Side-chain swaps in a nanobody against a bacterial antitoxin

The target is a bacterial antitoxin: MLRREYKLFKSVENRNALTVLYNREDYKIITTFMITEVTDFYLDVREALESVISGSMEEYAFDGNLLGIEIGKEITEVYFQFEEEILGGPCFIPTNELYKLVLEWKEMEDKMHRGEDIFPVILED

The starting nanobody, numbered sequentially along its chain: QLQLVESGGGLVQAGGSMRLSCAASRNTDDFIMGWHRQAPGKQRELVAKIGKYSTDYADSVKGRFTISRDNTKNTVYLQMNSLKVEDTAVYYCAAFDLPILLLYWGQGTQVTVSS

All structures and binding effects described here are inferred by computation, and none is measured.

1. The interface after Asp30Phe and Tyr53Ser is predicted to be far less stable than in the starting design, which remains our reference. In the binder, Asp30 of CDR1 has no steady contact, while Tyr53 of CDR2 lies against target Glu83 and Ile86 and hydrogen-bonds to Glu83 through its backbone. The candidate cannot be placed reliably on the target. Losing the aromatic ring is a reasonable explanation, but the two swaps are not separated here.

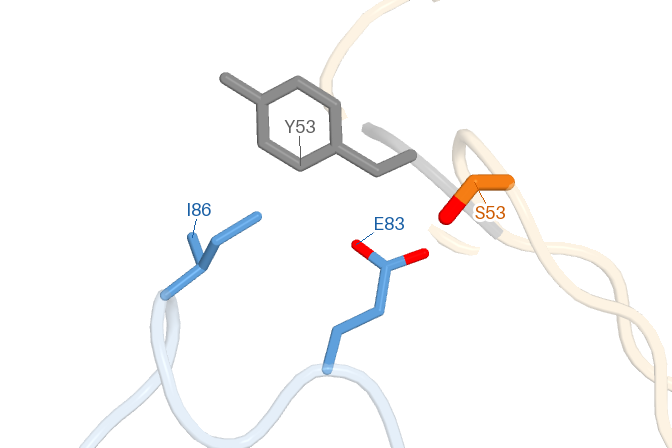
Tyr53Ser near target Glu83 and Ile86, with the old side chain in gray, the new one in orange and target residues in blue. Throughout, dashed lines are the polar contacts of just the one model drawn; a bond that most other predictions lack is treated as absent in the text.

2. Leu98Ile on the binder moves predicted binding up, and this candidate becomes the reference. Leu98, in CDR3, rests against target Phe80 and Leu87, whereas isoleucine only grazes Leu87. The swap keeps the hydrophobic character and moves the branch closer to the backbone. Since direct packing decreases, the contacts do not explain the gain.

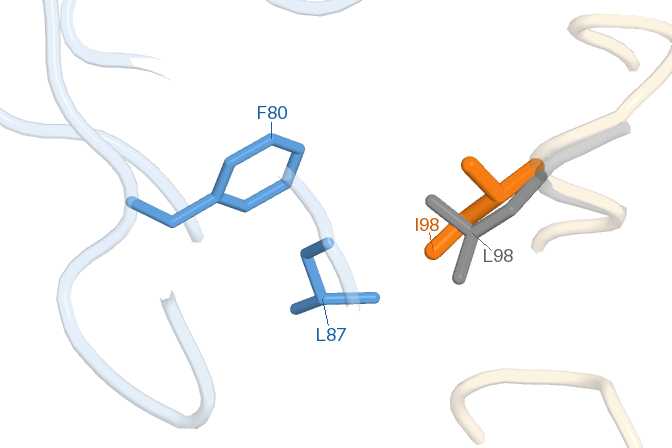
Leu98Ile beside target Phe80 and Leu87.

3. If Leu101Asp is tested, it is expected to come out behind the reference. Leu101, in CDR3, lies against Lys28 and Thr31 of a target helix, and its backbone hydrogen-bonds to target Thr19. Aspartate trades these contacts for packing and a hydrogen bond with target Thr32, while binder Tyr104 picks up target Val12. The new contacts apparently do not repay the loss of the old ones, so leucine stays.

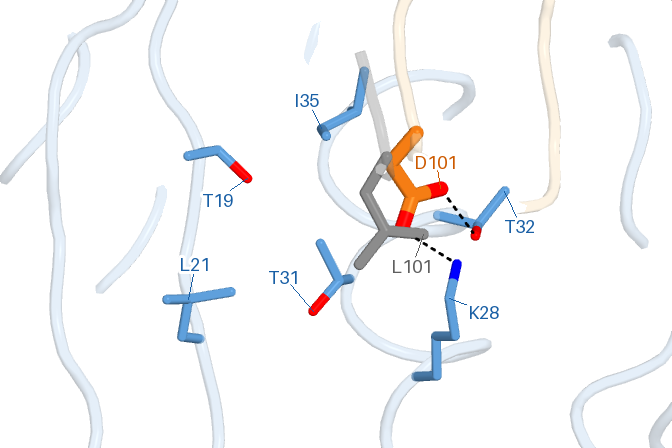
Leu101Asp among target Thr19, Leu21, Lys28, Thr31, Thr32 and Ile35.

4. The computed affinity of the Lys49Glu candidate comes out far behind that of the reference. Lys49, in CDR2, hydrogen-bonds to target Gln81 and the backbone of Asn65, and also leans on Leu66 and Phe82. With glutamate, no dependable bound arrangement emerges. Its shorter, negatively charged side chain cannot donate hydrogen bonds as lysine does, which probably matters here.

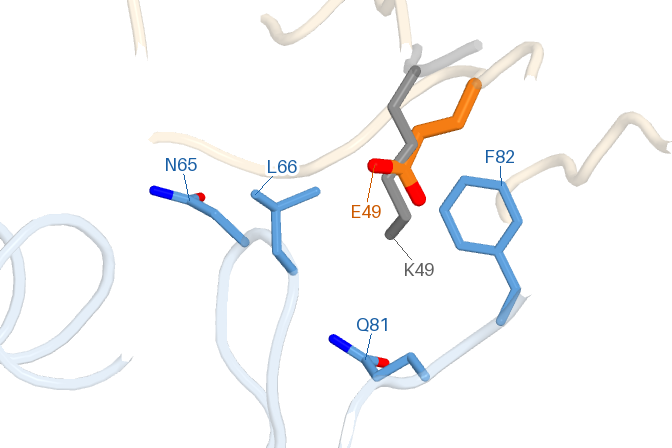
Lys49Glu with target Asn65, Leu66, Gln81 and Phe82.

5. The modelled interface after Thr55His is about as stable as before, and the reference keeps threonine. Both side chains at this CDR2 position merely brush target Phe82. One polar residue seems able to stand in for the other, even though histidine is larger.

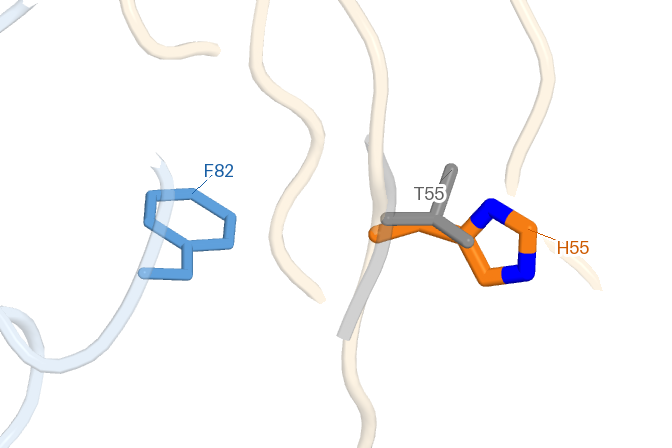
Thr55His next to target Phe82.

6. Ile32Met sends predicted binding sharply down from the reference. Binder Ile32, in CDR1, sits against a hydrophobic patch formed by target Leu66, Phe82 and Leu87. Methionine is also nonpolar, but it is longer, unbranched and more flexible, and the candidate has no trustworthy placement. This suggests that the patch selects for shape as well as hydrophobicity.

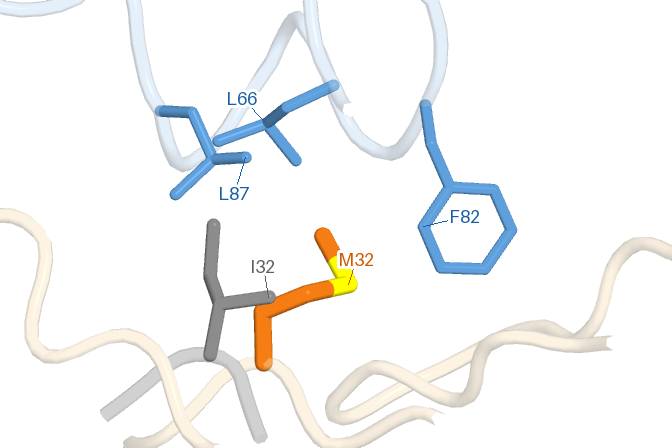
Ile32Met facing target Leu66, Phe82 and Leu87.

7. In a test, Ser54Asn is predicted to finish far behind the reference. Ser54, in CDR2, fits closely against target Glu83 and hydrogen-bonds to it through both backbone and side chain. With asparagine, the model cannot settle on a complex. Asparagine can also donate hydrogen bonds, but its larger amide probably cannot reproduce the geometry of the small hydroxyl.

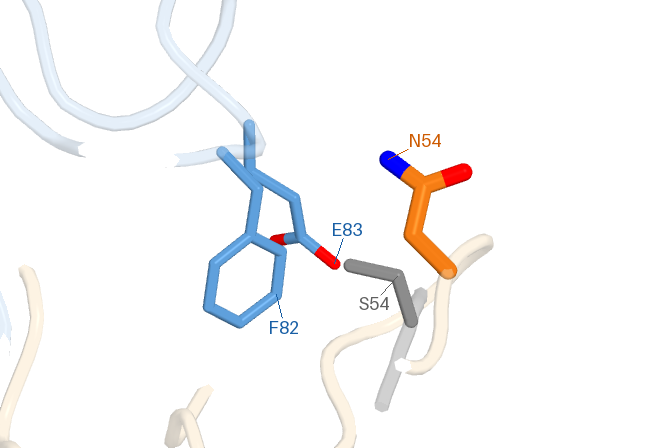
Ser54Asn beside target Phe82 and Glu83.

8. Set against the reference, the candidate with Phe96Glu and Leu103Val falls far behind in modelled affinity. Both positions are in CDR3 and face a target helix: Phe96 covers its Thr32, Ile35 and Thr36, and Leu103 also meets Ile35. No reliable complex is obtained. Placing a charge on this surface and shortening a neighbouring hydrophobic side chain could each be costly, and their shares are unknown.

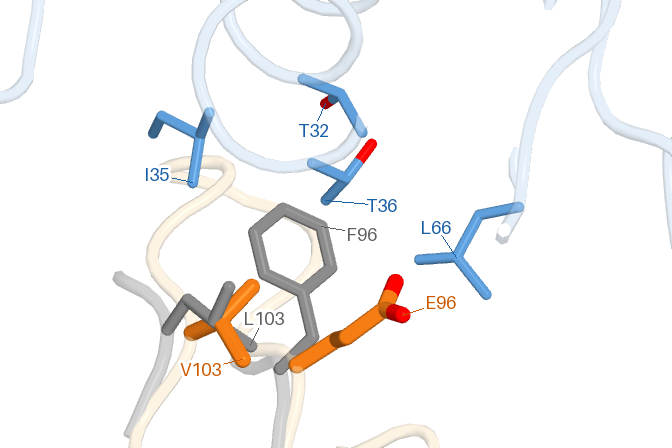
Phe96Glu and Leu103Val laid onto the reference pose, with target Thr32, Ile35, Thr36 and Leu66.

9. After Thr55Ile, the interface is predicted to be much less stable than in the reference. Binder Thr55 only skims target Phe82, yet isoleucine leaves the binding mode unresolved, an effect that so light a contact does not explain. Because histidine is tolerated, a preference for polarity is a better guess than a simple size limit.

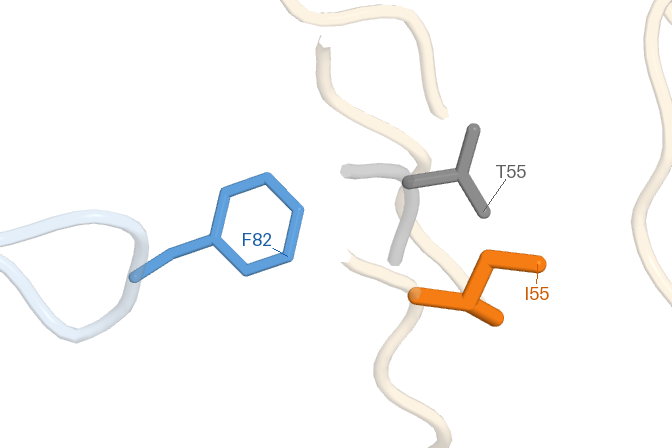
Thr55Ile next to target Phe82.

10. Lys49Leu and Phe96Asp together take computed binding far below the reference. Leucine cannot make the hydrogen bonds that binder Lys49 offers to target Asn65 and Gln81. Aspartate replaces the ring lying on target Thr32, Ile35 and Thr36 with a small charged group. The candidate cannot be positioned with confidence, and either swap might be responsible.

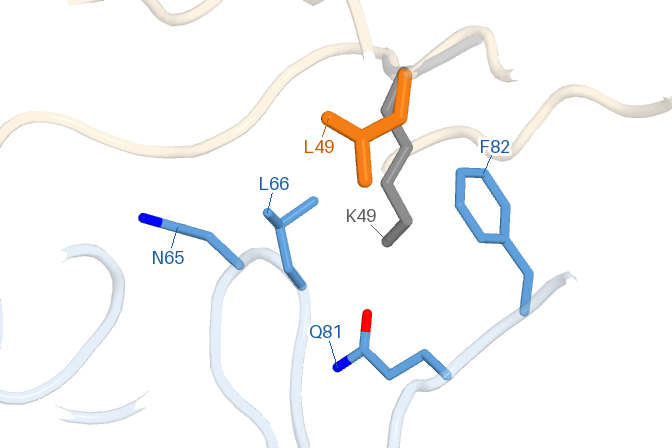
Lys49Leu laid onto the reference pose, with target Asn65, Leu66, Gln81 and Phe82.

11. If Tyr53His is tested, it is expected to trail the reference. Histidine preserves both the backbone hydrogen bond to target Glu83 and the packing against Ile86, so the contacts alone do not account for the drop. The larger, less polar tyrosine ring may cover Ile86 better. That reading also fits the heavier loss in the earlier candidate containing serine here.

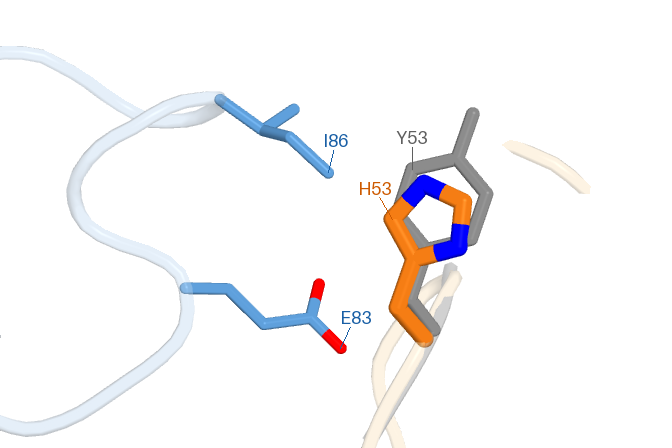
Tyr53His with target Glu83 and Ile86.

12. The predicted affinity of the Leu102His candidate lands far behind that of the reference. Leu102, in CDR3, presses against Phe9 on a target strand, while the histidine version yields no credible bound structure. A flat, polar imidazole is probably a poor substitute for an aliphatic side chain at this nonpolar contact.

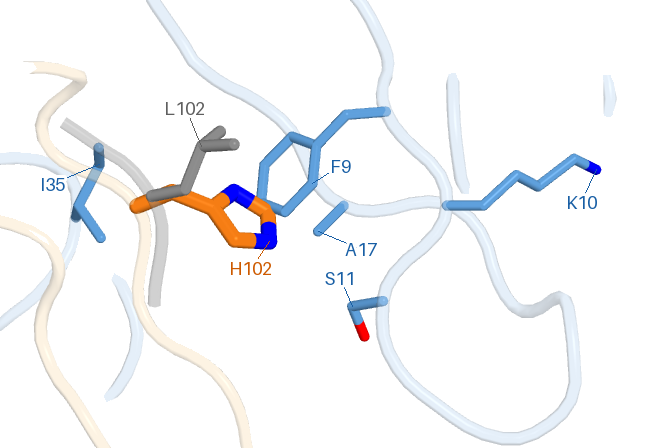
Leu102His laid onto the reference pose, with target Phe9, Lys10, Ser11, Ala17 and Ile35.

13. With Gly51Glu and Asp56Lys, the modelled interface is far less stable than in the reference. Both CDR2 residues lightly touch target Phe82, and Gly51 also grazes target Glu83. The candidate's placement is uncertain. A glutamate could crowd the space that glycine leaves and repel Glu83, but the charge reversal at position 56 may also contribute.

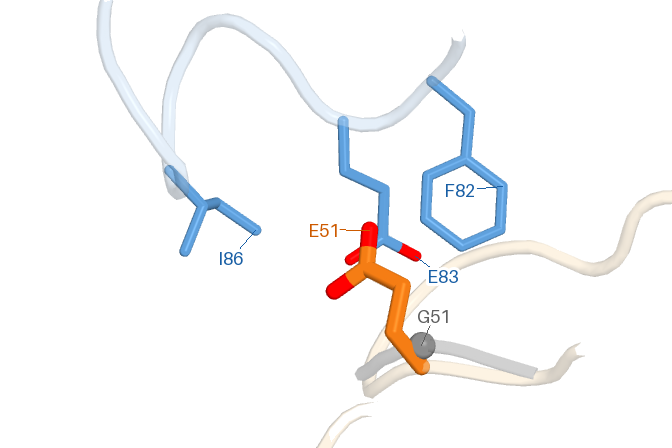
Gly51Glu laid onto the reference pose, with target Phe82, Glu83 and Ile86.

14. Lys52Gly on the binder brings predicted binding steeply down from the reference. Lys52, in CDR2, hydrogen-bonds to target Glu83 through its backbone. Glycine could in principle keep that bond, yet no well-defined complex results. Its extra flexibility may loosen the loop that presents binder residues 52 to 54 to Glu83.

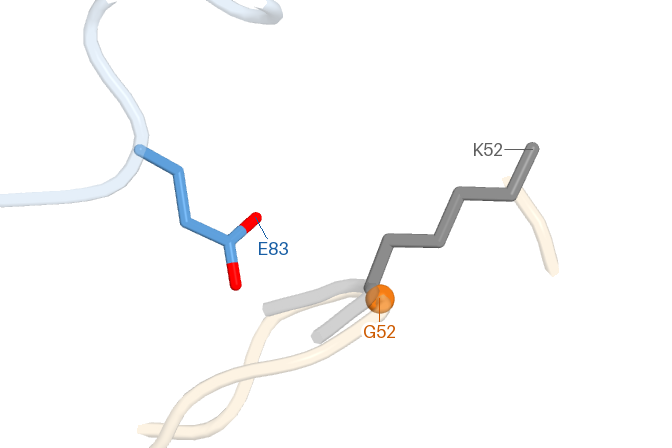
Lys52Gly laid onto the reference pose, beside target Glu83.

15. Tested together, Thr28Ile and Leu102Val are expected to come out ahead, and both enter the reference. Binder position 28, in CDR1, has no lasting target contact with either side chain. Val102 keeps the contact that leucine makes with target Phe9, and framework Gln107 gains packing against target Glu13. Unlike histidine, valine preserves the aliphatic character at 102, although the gain cannot be assigned to either swap alone.

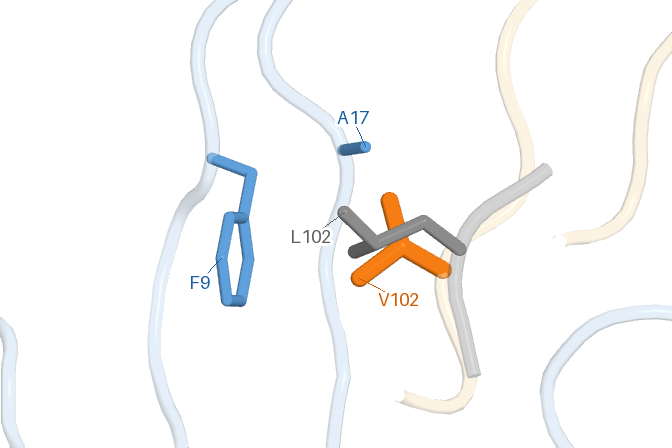
Leu102Val near target Phe9 and Ala17.

16. In computed affinity, the candidate with Lys49Arg and Lys52Asp comes out behind the new reference. Arg49 keeps the hydrogen bond to target Gln81 and lies against Gln81 and Phe82, but loses Asn65 and Leu66. Asp52 keeps the backbone bond to target Glu83 but lacks the contact with Ile86 that Lys52 makes in this reference. The binder also shifts: its Ile32 leaves target Leu66, its His36 replaces Leu46 against target Asn65, its Gln43 switches hydrogen-bond partner from target Asp40 to Asp44, and its Ser54 meets target Phe82. The pair seems to produce a poorer overall fit, with neither swap singled out.

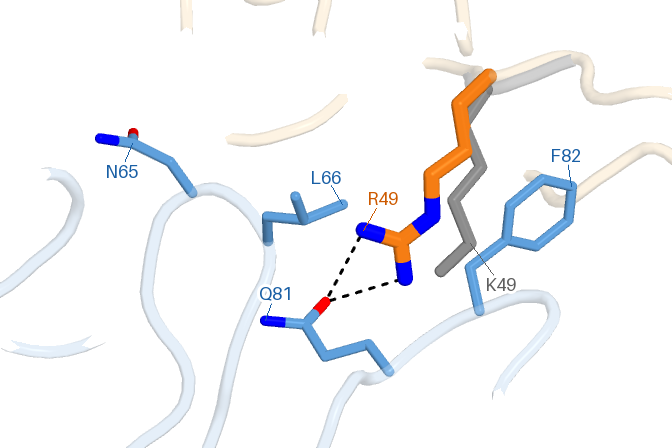
Lys49Arg with target Asn65, Leu66, Gln81 and Phe82, the old binder laid onto the new pose.

17. The interface after Ile32Val is predicted to be far less stable than in the reference. Valine keeps the branching of binder Ile32 but has one carbon fewer to offer target Leu66, Phe82 and Leu87, and the model finds no convincing placement. Taken with methionine, this suggests that the patch needs both the reach and the shape of isoleucine.

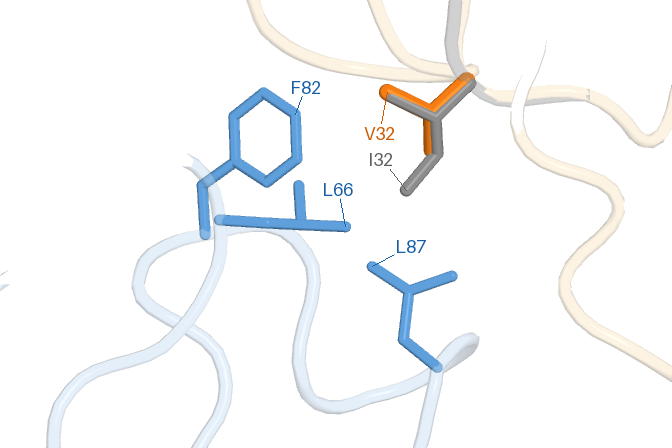
Ile32Val laid onto the reference pose, with target Leu66, Phe82 and Leu87.

18. Lys52Tyr lowers modelled binding relative to the reference. Tyrosine retains the backbone bond to target Glu83 and the contact with Ile86. Elsewhere, binder Asp56 gains packing against target Phe82, while binder Lys49 loses its hydrogen bond to target Gln81. That lost bond may matter, as may the positive charge near Glu83, which glycine, aspartate and tyrosine at position 52 all remove.

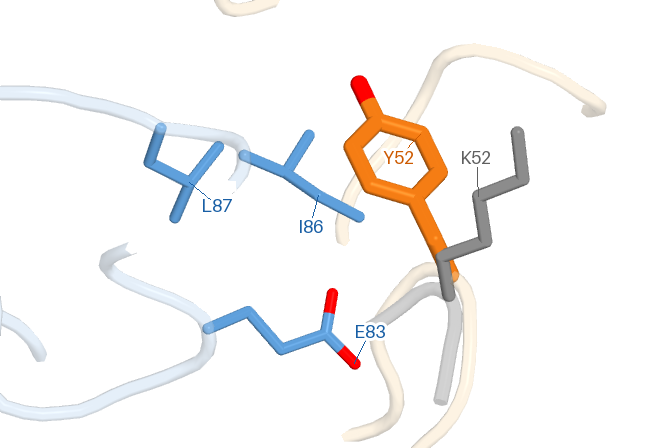
Lys52Tyr with target Glu83, Ile86 and Leu87.

19. If Asp29Ile is tested, it is predicted to come out ahead, and it joins the reference. Neither aspartate nor isoleucine at this CDR1 position makes a persistent contact with the target, so the contacts leave the gain unexplained. An indirect effect on loop shape or charge is possible.

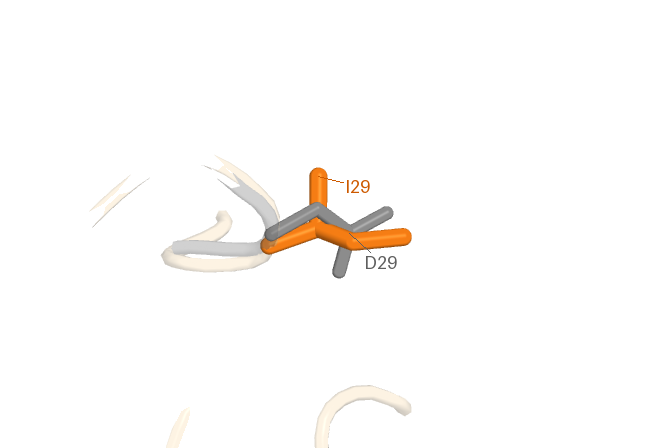
Asp29Ile, with no target residue close enough to be drawn.

The best candidate overall carries Thr28Ile, Asp29Ile, Leu98Ile and Leu102Val. Its interface is modelled with confidence, and its predicted binding is far better than that of the start.

Its sequence is: QLQLVESGGGLVQAGGSMRLSCAASRNIIDFIMGWHRQAPGKQRELVAKIGKYSTDYADSVKGRFTISRDNTKNTVYLQMNSLKVEDTAVYYCAAFDIPILVLYWGQGTQVTVSS

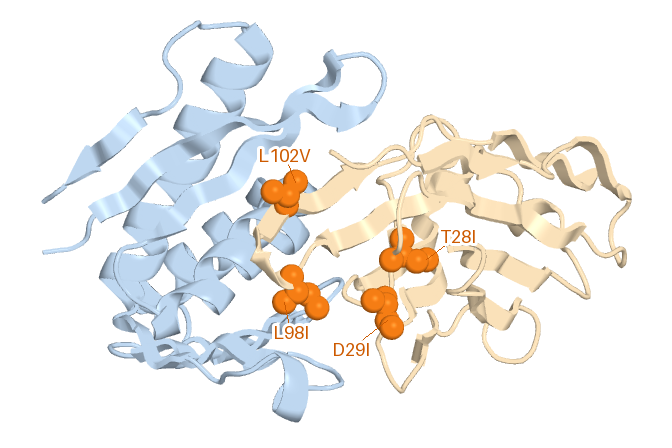
The whole final complex, with the target in pale blue, the binder in pale orange and the side chains that differ from the start as orange spheres.

For this target, the predictions favor closely fitted hydrophobic side chains. Binder position 32 prefers isoleucine against target Leu66, Phe82 and Leu87. In CDR3, the favored set is Phe96 and Leu103 on the target helix around Ile35, Ile98 by target Leu87, Leu101 against target Lys28 and Thr31, and an aliphatic residue such as valine at 102 against target Phe9. The evidence for positions 96 and 103 comes only from paired swaps. Isoleucines at binder positions 28 and 29 belong to the best candidate without steady contacts, and only the one at 29 is assessed alone.

In CDR2, the predictions favor Lys49 for its hydrogen bonds to target Asn65 and Gln81, and the run of Lys52, Tyr53 and Ser54 around target Glu83, with the tyrosine ring on Ile86. Framework Gln43, Arg44 and Leu46 add contacts at target Asp40, Phe41 and Asn65, including a salt bridge from Arg44 to Asp40, though none is varied. The predictions argue against charged or polar replacements at the hydrophobic CDR3 contacts, methionine or valine at binder position 32, glycine at 52, asparagine at 54 and isoleucine at 55.